# A helical minibinder at the edge of a RelE/StbE toxin

The starting design is a 94-residue minibinder that lays two helices against its target, a type II toxin-antitoxin mRNA interferase toxin of the RelE/StbE family from the Parcubacteria group. All structures and binding effects here are model predictions, and experiments might show something different.

Target sequence: MHILYHKDFKKDYKKAPKKVREQFKERRTLFEQDRAHPLLEDHPLKQNWQGTRSFNINCDWRVVYRLLAEGVVEIVAMGTHHQLYGK

Starting design: MKKKKKGKGKGLRKLSKKTQKSLSEGRADVFVETYKIVQKHGIDEDAFIRVFNKTAKDLTKEFRADPSITVKQTRKELMKKMKKYIKKEKKKLQ

This is the structural model for those sequences.
Amino acid sequence: MHILYHKDFKKDYKKAPKKVREQFKERRTLFEQDRAHPLLEDHPLKQNWQGTRSFNINCDWRVVYRLLAEGVVEIVAMGTHHQLYGK
Amino acid sequence: MKKKKKGKGKGLRKLSKKTQKSLSEGRADVFVETYKIVQKHGIDEDAFIRVFNKTAKDLTKEFRADPSITVKQTRKELMKKMKKYIKKEKKKLQ
Repeated sequence: MHILYHKDFKKDYKKAPKKVREQFKERRTLFEQDRAHPLLEDHPLKQNWQGTRSFNINCDWRVVYRLLAEGVVEIVAMGTHHQLYGK
Repeated sequence: MKKKKKGKGKGLRKLSKKTQKSLSEGRADVFVETYKIVQKHGIDEDAFIRVFNKTAKDLTKEFRADPSITVKQTRKELMKKMKKYIKKEKKKLQ
């Protein structure tokens, strides 16, 4: 699996707390190994994020990504549930 | 008989998991290399993604239909076709 990083994600990542950045690295490794892992809760998004998917970093923080091609994903955003969805 | 393309998916060899993985890895490598060029030159990314995925699907079907075609040949042909597409799109931007 190849992971590409959108410039918007890079900005989100730099603003995130250090602890969240470390948790992202751990969840990224898990995502590369097993997208179906229950901790990720990988699922498609709707409405404003139509055509993307999400997986968990922790109880609050999420990754938003899209599938570009088989074996190639692009991470486009990172944030709390509230920051990404306004809930 | 309801369908015109009776042989679609039939008469194509079934691929082992190892062969599927090798094809998938080759496609991903080609995508990453060519997508960098697309982004660098401001070529329409969504159109490229659609063309790439269709081309890759078609070449995999050709691989499944013809046992003389290797995984390596399929990867080389995909690279060749996508570079030709990029060259054509670069000319349009000039």

The target offers strand residues, including His2, Leu4, Arg66, Leu68, Ala69 and Val72, and a loop containing Glu70 and Gly71. On the binder's helix 1, Arg27 forms a salt bridge with target Glu70, while Ala28, Asp29 and Val32 gather around target His2. Binder Phe31 covers target Leu68, Ala69 and Val72, and binder Tyr35 lies against target Leu4 and Leu68.

On helix 2, binder Asp46 pairs with target Arg66, and binder Ile49, Phe52 and Asn53 follow target Leu68 and Ala69. Each variant is built on, and compared with, the working design, meaning the best one so far.

## Helix 1 and the target's loop

Modelling Ser24Ile/Thr74Val suggests better binding to the target. On helix 1, binder Ser24 only grazes target Glu70, whereas isoleucine rests against it, plausibly using the nonpolar stem of the glutamate. Binder position 74, on helix 3, makes no lasting contact with either side chain. The new packing is a tempting explanation, but neither substitution is tested alone. Both enter the working design.

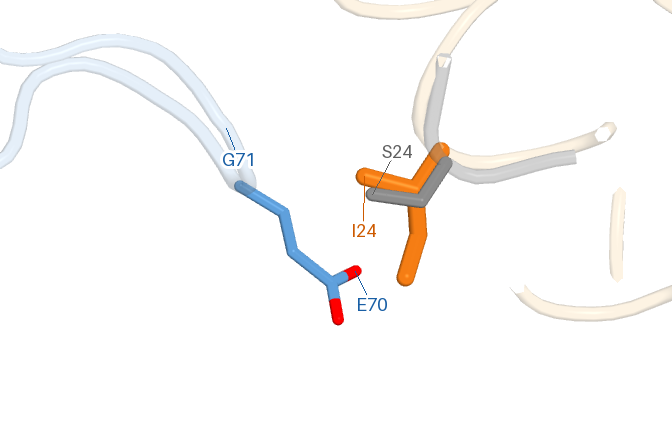
Ser24Ile beside target Glu70 and Gly71, with the old side chain in gray, the new one in orange and target residues in blue. Each close-up shows one of several predicted models, with close polar atoms joined by dashes; some don't hold up in repeat predictions, and the text doesn't count them.

Where Phe31Thr is made, the binder's predicted affinity falls sharply. The phenylalanine ring spans target Leu68, Ala69 and Val72, and with threonine there is no reliable placement of the binder. A short, partly polar side chain probably cannot cover this hydrophobic patch, so Phe31 stays.

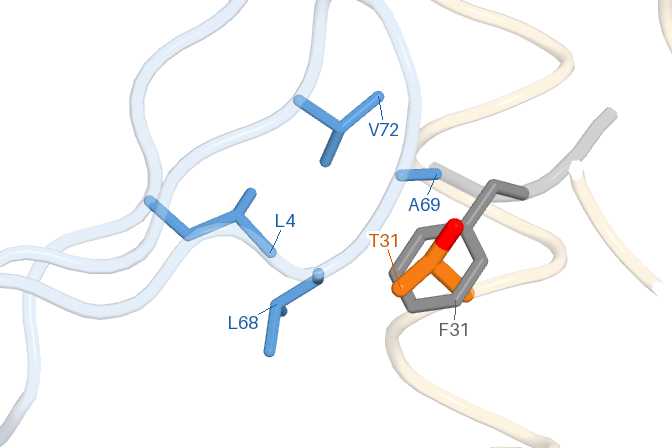
Phe31Thr with target Leu4, Leu68, Ala69 and Val72.

Introducing Arg27Lys into the binder raises its predicted affinity. Both side chains form a salt bridge with target Glu70, so the contacts do not explain the gain. Lysine's shorter reach and more compact charged tip may simply fit better. Lys27 is carried forward.

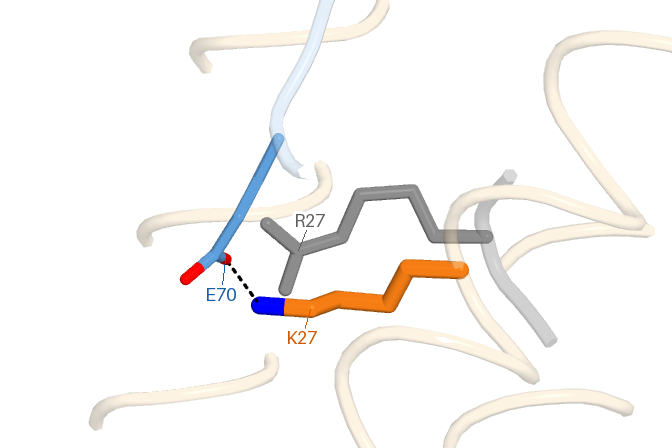
Arg27Lys with target Glu70.

## The hydrophobic patch and its borders

The way I read the prediction, Phe31Leu/Asp46His is a loss for binding. Binder Leu31 still touches target Leu68 and Val72 but misses Ala69, and binder His46 trades the salt bridge with target Arg66 for a hydrogen bond.

The changes spread along helix 1. Binder Val32 picks up target Leu4, and binder Tyr35 packs against and hydrogen-bonds to target Glu74. Meanwhile binder Lys27, Ala28 and Asp29 lose their links to target Glu70, Gly71 and His2, respectively. The helix seems to settle differently, and neither substitution is kept.

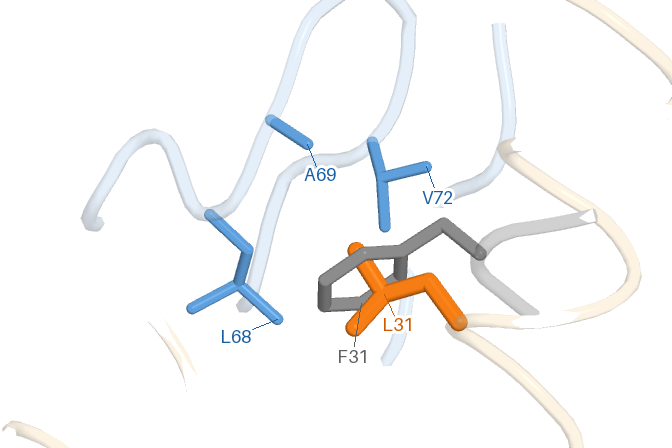
Phe31Leu with target Leu68, Ala69 and Val72.

The likely effect of Ala28His is that predicted binding gets much weaker. In the working design, binder Ala28 nestles against target Gly71, and with histidine the binding arrangement becomes uncertain. Glycine has no side chain, so the helix can come very close to the loop, presumably leaving little room for a ring.

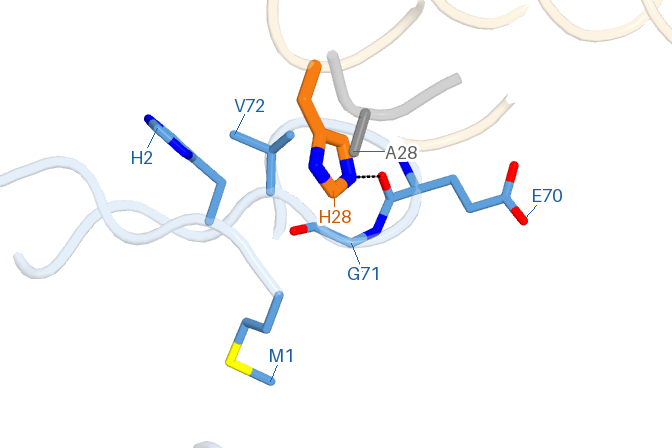
Ala28His with target Met1, His2, Glu70, Gly71 and Val72.

For Ile49Val/Phe52Gln, the computed effect on binding is strongly unfavorable. These helix 2 residues of the binder ordinarily cover target Leu68 and Ala69, respectively, but the variant yields no dependable complex. Valine is one carbon smaller and glutamine swaps a ring for a polar amide. Either could thin the hydrophobic cover, and their shares cannot be separated.

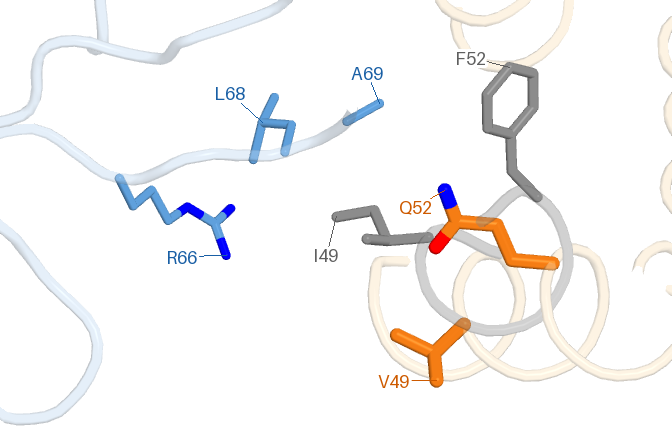
Ile49Val/Phe52Gln laid onto the earlier design's pose, with target Arg66, Leu68 and Ala69.

Modelling Lys27Leu/Phe31Lys suggests far poorer binding. The binder's salt bridge to target Glu70 and its ring over target Leu68, Ala69 and Val72 are both replaced, and no convincing pose emerges. The chemistry looks reversed, with a greasy side chain facing the acid and a charge facing the greasy patch. The working design is unchanged.

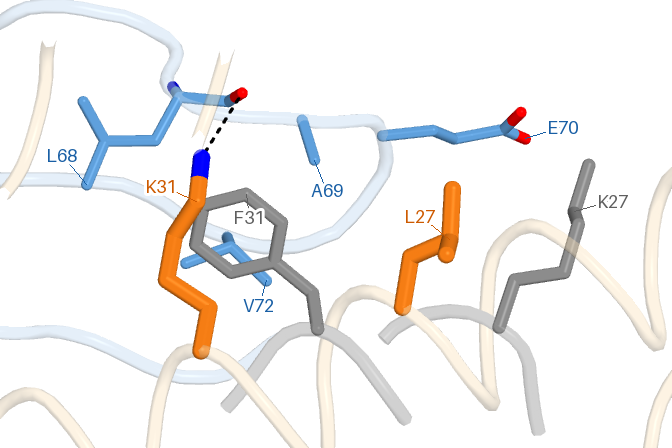
Lys27Leu/Phe31Lys with target Leu68, Ala69, Glu70 and Val72.

## Helix 2 along the strand

Where Asp46Phe is made, predicted affinity is roughly preserved. Binder Asp46 forms a salt bridge with target Arg66, while phenylalanine finds no stable partner on the target. That bridge appears dispensable, perhaps because water competes for both charges. With no clear gain, the working design keeps its aspartate.

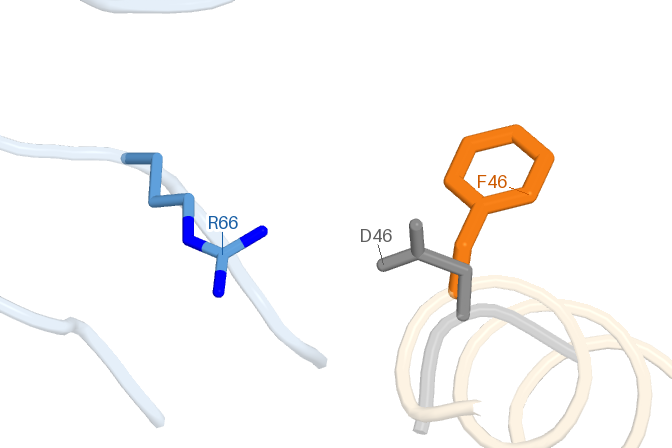
Asp46Phe with target Arg66.

Introducing Asp46Leu/Asn53Asp lowers the binder's predicted affinity. Binder Leu46 gives up target Arg66, and binder Asp53 loses both the asparagine's hydrogen bond to the backbone of target Leu68 and its packing on Ala69. Binder Ile49 also comes away from target Leu68.

Since phenylalanine drops the bridge at little cost, I suspect position 53, although it is not isolated. Asparagine's amide can donate a hydrogen bond, which a charged aspartate cannot. The pair is set aside.

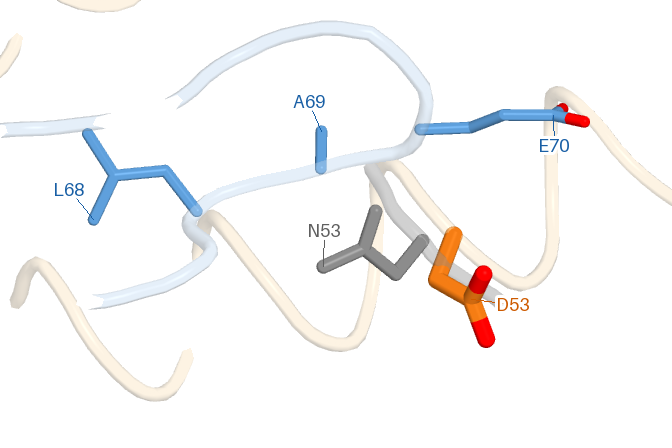
Asn53Asp with target Leu68, Ala69 and Glu70.

## Around target Glu70 and the neighboring strands

As I see it, Ile24Val/Lys27Asp is a major predicted loss for binding. Both binder positions meet target Glu70 in the working design, one by packing and one by charge, and the variant cannot be placed with confidence. Aspartate would be expected to repel the glutamate, and the smaller valine may add to the cost.

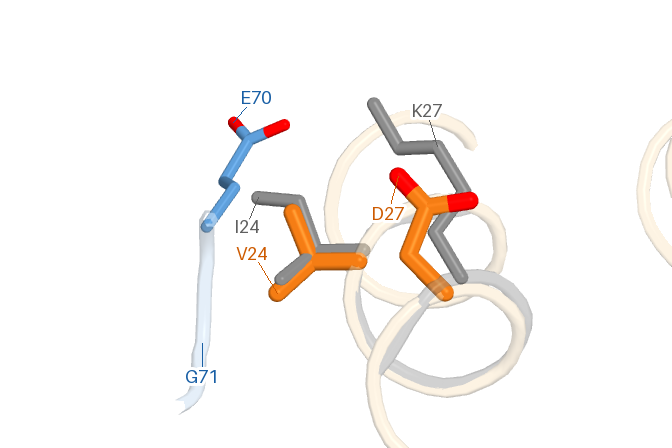
Ile24Val/Lys27Asp laid onto the earlier design's pose, with target Glu70 and Gly71.

The expected effect of Ile24Ala/Tyr35Met is that binding gets far weaker. Binder Ala24 still touches target Glu70, but Met35 fails to hold the tyrosine's contacts with target Leu4 and Leu68. Binder Val32, which reaches target Val72 in the working design, loses that contact too. A flexible methionine may be a poor stand-in for a flat ring, though the smaller residue at 24 could also matter. Neither is adopted.

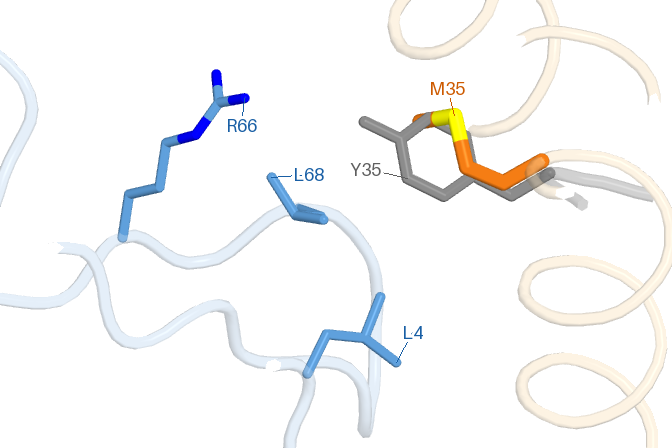
Tyr35Met with target Leu4, Arg66 and Leu68.

The prediction for Lys27His/Asn53Lys puts its effect on binding as very unfavorable. Binder His27, shorter than lysine and usually neutral, makes no steady contact in place of the bridge to target Glu70. Binder Lys53 retains a hydrogen bond to the backbone of target Leu68 but no longer packs on Ala69. That bond is evidently not enough to make up for the other changes.

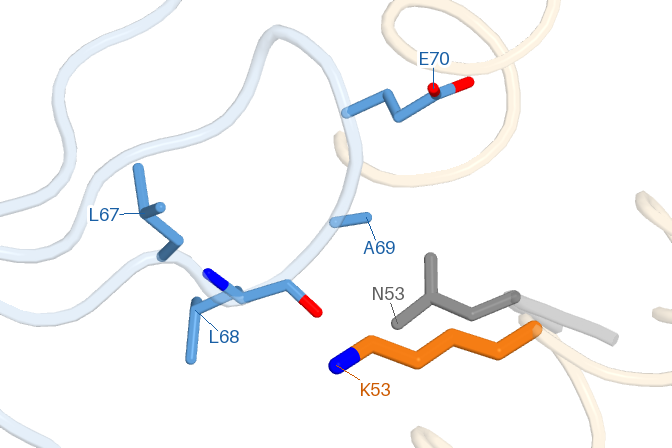
Asn53Lys with target Leu67, Leu68, Ala69 and Glu70.

Modelling Lys27Pro points to much poorer binding. The binder loses the charge that pairs with target Glu70, and its position on the target is left unresolved. Proline also lacks the backbone hydrogen that a helix relies on, so the result may reflect a disturbed helix 1 as much as a missing salt bridge.

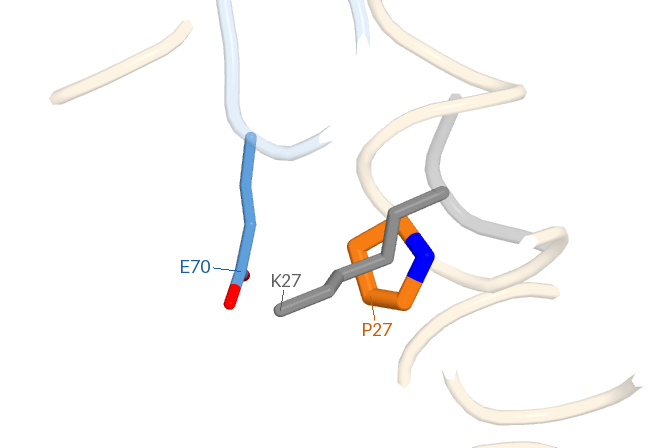
Lys27Pro laid onto the earlier design's pose, with target Glu70.

## Facing target His2, Gly71 and Arg66

With Lys27Phe/Val32Arg in place, computed affinity drops steeply. Binder Lys27 normally pairs with target Glu70, and binder Val32 fits against target His2 and Val72. This variant has no trustworthy pose. Phenylalanine cannot answer the glutamate's charge, and arginine brings length and charge to a small packing site, so both are plausible causes.

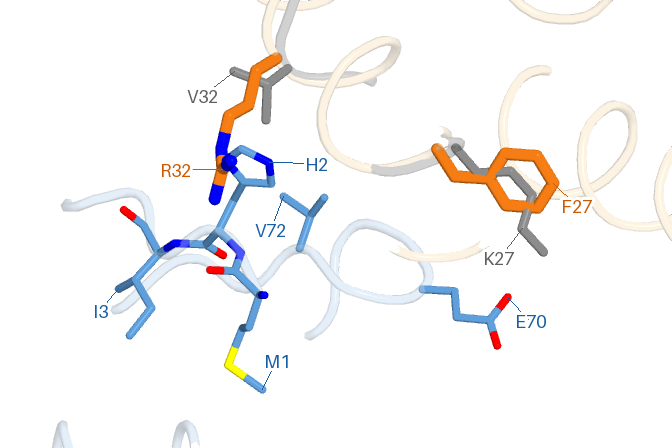
Lys27Phe/Val32Arg laid onto the earlier design's pose, with target Met1, His2, Ile3, Glu70 and Val72.

Introducing Ala28Val/Phe52Lys greatly lowers the binder's predicted affinity. The substitutions replace the binder residues that touch target Gly71 and Ala69, and the complex is no longer well defined. A branched valine may crowd the loop, while lysine puts a charge where a ring sits on a nonpolar surface. The working design keeps Ala28 and Phe52.

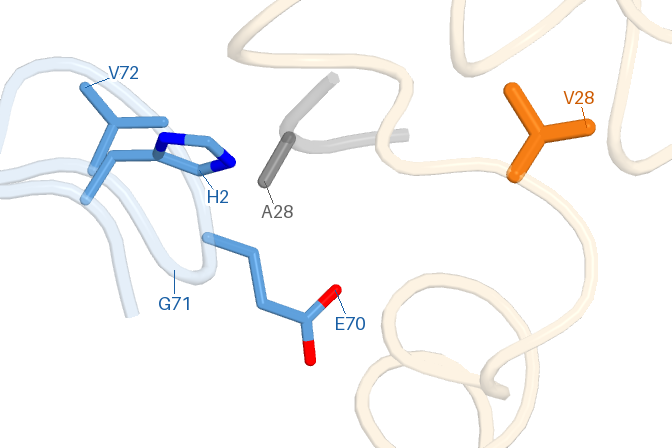
Ala28Val laid onto the earlier design's pose, with target His2, Glu70, Gly71 and Val72.

On my reading, Asp46Glu/Lys84Ala is a predicted gain for binding. Binder Glu46 keeps the salt bridge with target Arg66, and binder position 84, on helix 3, has no steady target contact before or after. The contacts leave the gain unexplained. Glutamate's extra carbon might ease the reach, or either substitution might stabilize its helix. Both join the working design.

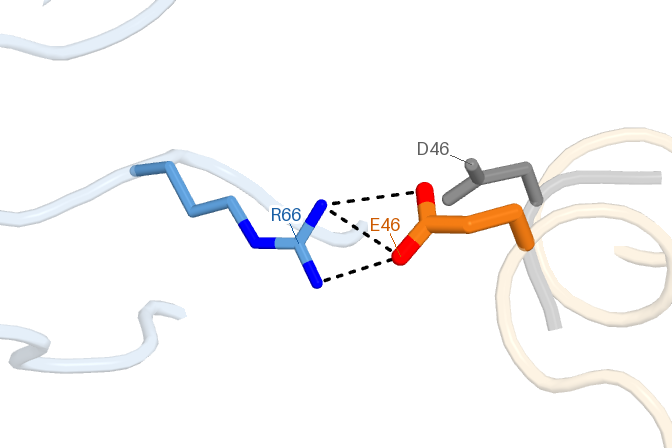
Asp46Glu with target Arg66.

The likely effect of Tyr35Ser is that modelled binding gets weaker. Serine does not maintain the binder's contacts with target Leu4 and Leu68, and binder Val32 again parts from target Val72. The same losses accompany methionine, which suggests that the ring both covers the leucines and helps seat this stretch of helix 1. Tyr35 stays.

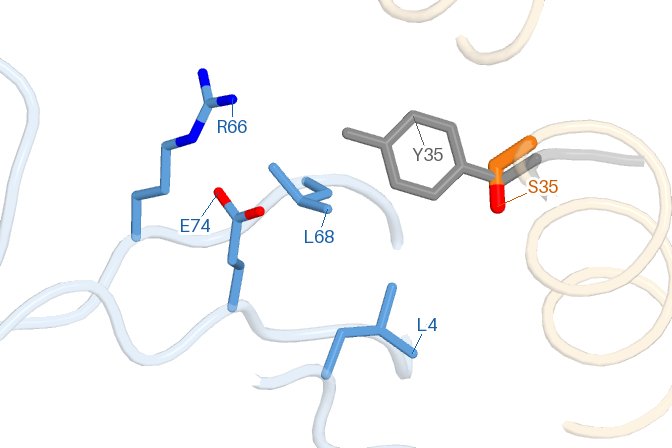
Tyr35Ser with target Leu4, Arg66, Leu68 and Glu74.

For Ala28Lys, the predicted effect on binding is heavily unfavorable. Instead of alanine's contact with target Gly71, the lysine lies against target His2 and Val72. Binder Asp29 loses its hydrogen bond to target His2, and binder Val32 loses target Val72. The long side chain appears to gain its contacts at its neighbors' expense, consistent with histidine and valine being too large here. It is not kept.

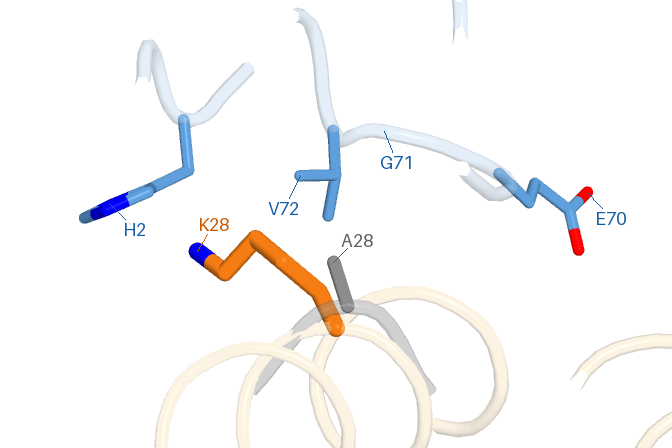
Ala28Lys with target His2, Glu70, Gly71 and Val72.

## What this target asks of a binder

The best design overall carries Ser24Ile/Arg27Lys/Asp46Glu/Thr74Val/Lys84Ala. It is predicted to bind far better than the starting design, with a confidently modelled interface.

Final design: MKKKKKGKGKGLRKLSKKTQKSLIEGKADVFVETYKIVQKHGIDEEAFIRVFNKTAKDLTKEFRADPSITVKQVRKELMKKMKAYIKKEKKKLQ

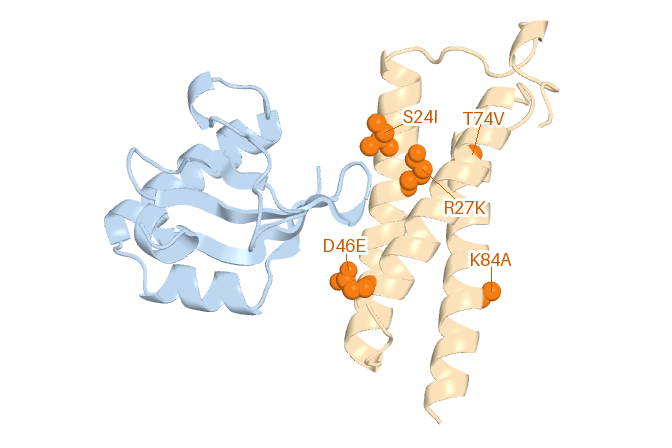
The whole final complex, with the target in pale blue, the binder in pale orange and side chains that differ from the start as orange spheres.

The predictions favor broad hydrophobic cover over target Leu4, Leu68, Ala69 and Val72. The binder's aromatic Phe31 and Tyr35 have the most direct support, since single substitutions at either cost predicted affinity. Binder Val32, Ile49 and Phe52 complete the cover, and Asn53 adds a backbone hydrogen bond, though these are only tested in paired substitutions.

At the loop, the predictions favor a positive charge at binder position 27 facing target Glu70, preferably lysine, with Ile24 packing alongside. Binder position 28 does best as a small alanine against target Gly71. Binder Asp29 hydrogen-bonds to target His2 but is never varied. Opposite target Arg66, binder position 46 is more forgiving: the best design has glutamate, yet phenylalanine does about as well as aspartate.

The predictions argue against adding bulk at binder position 28, removing the positive charge at 27, or replacing the aromatic rings with small, polar or charged side chains.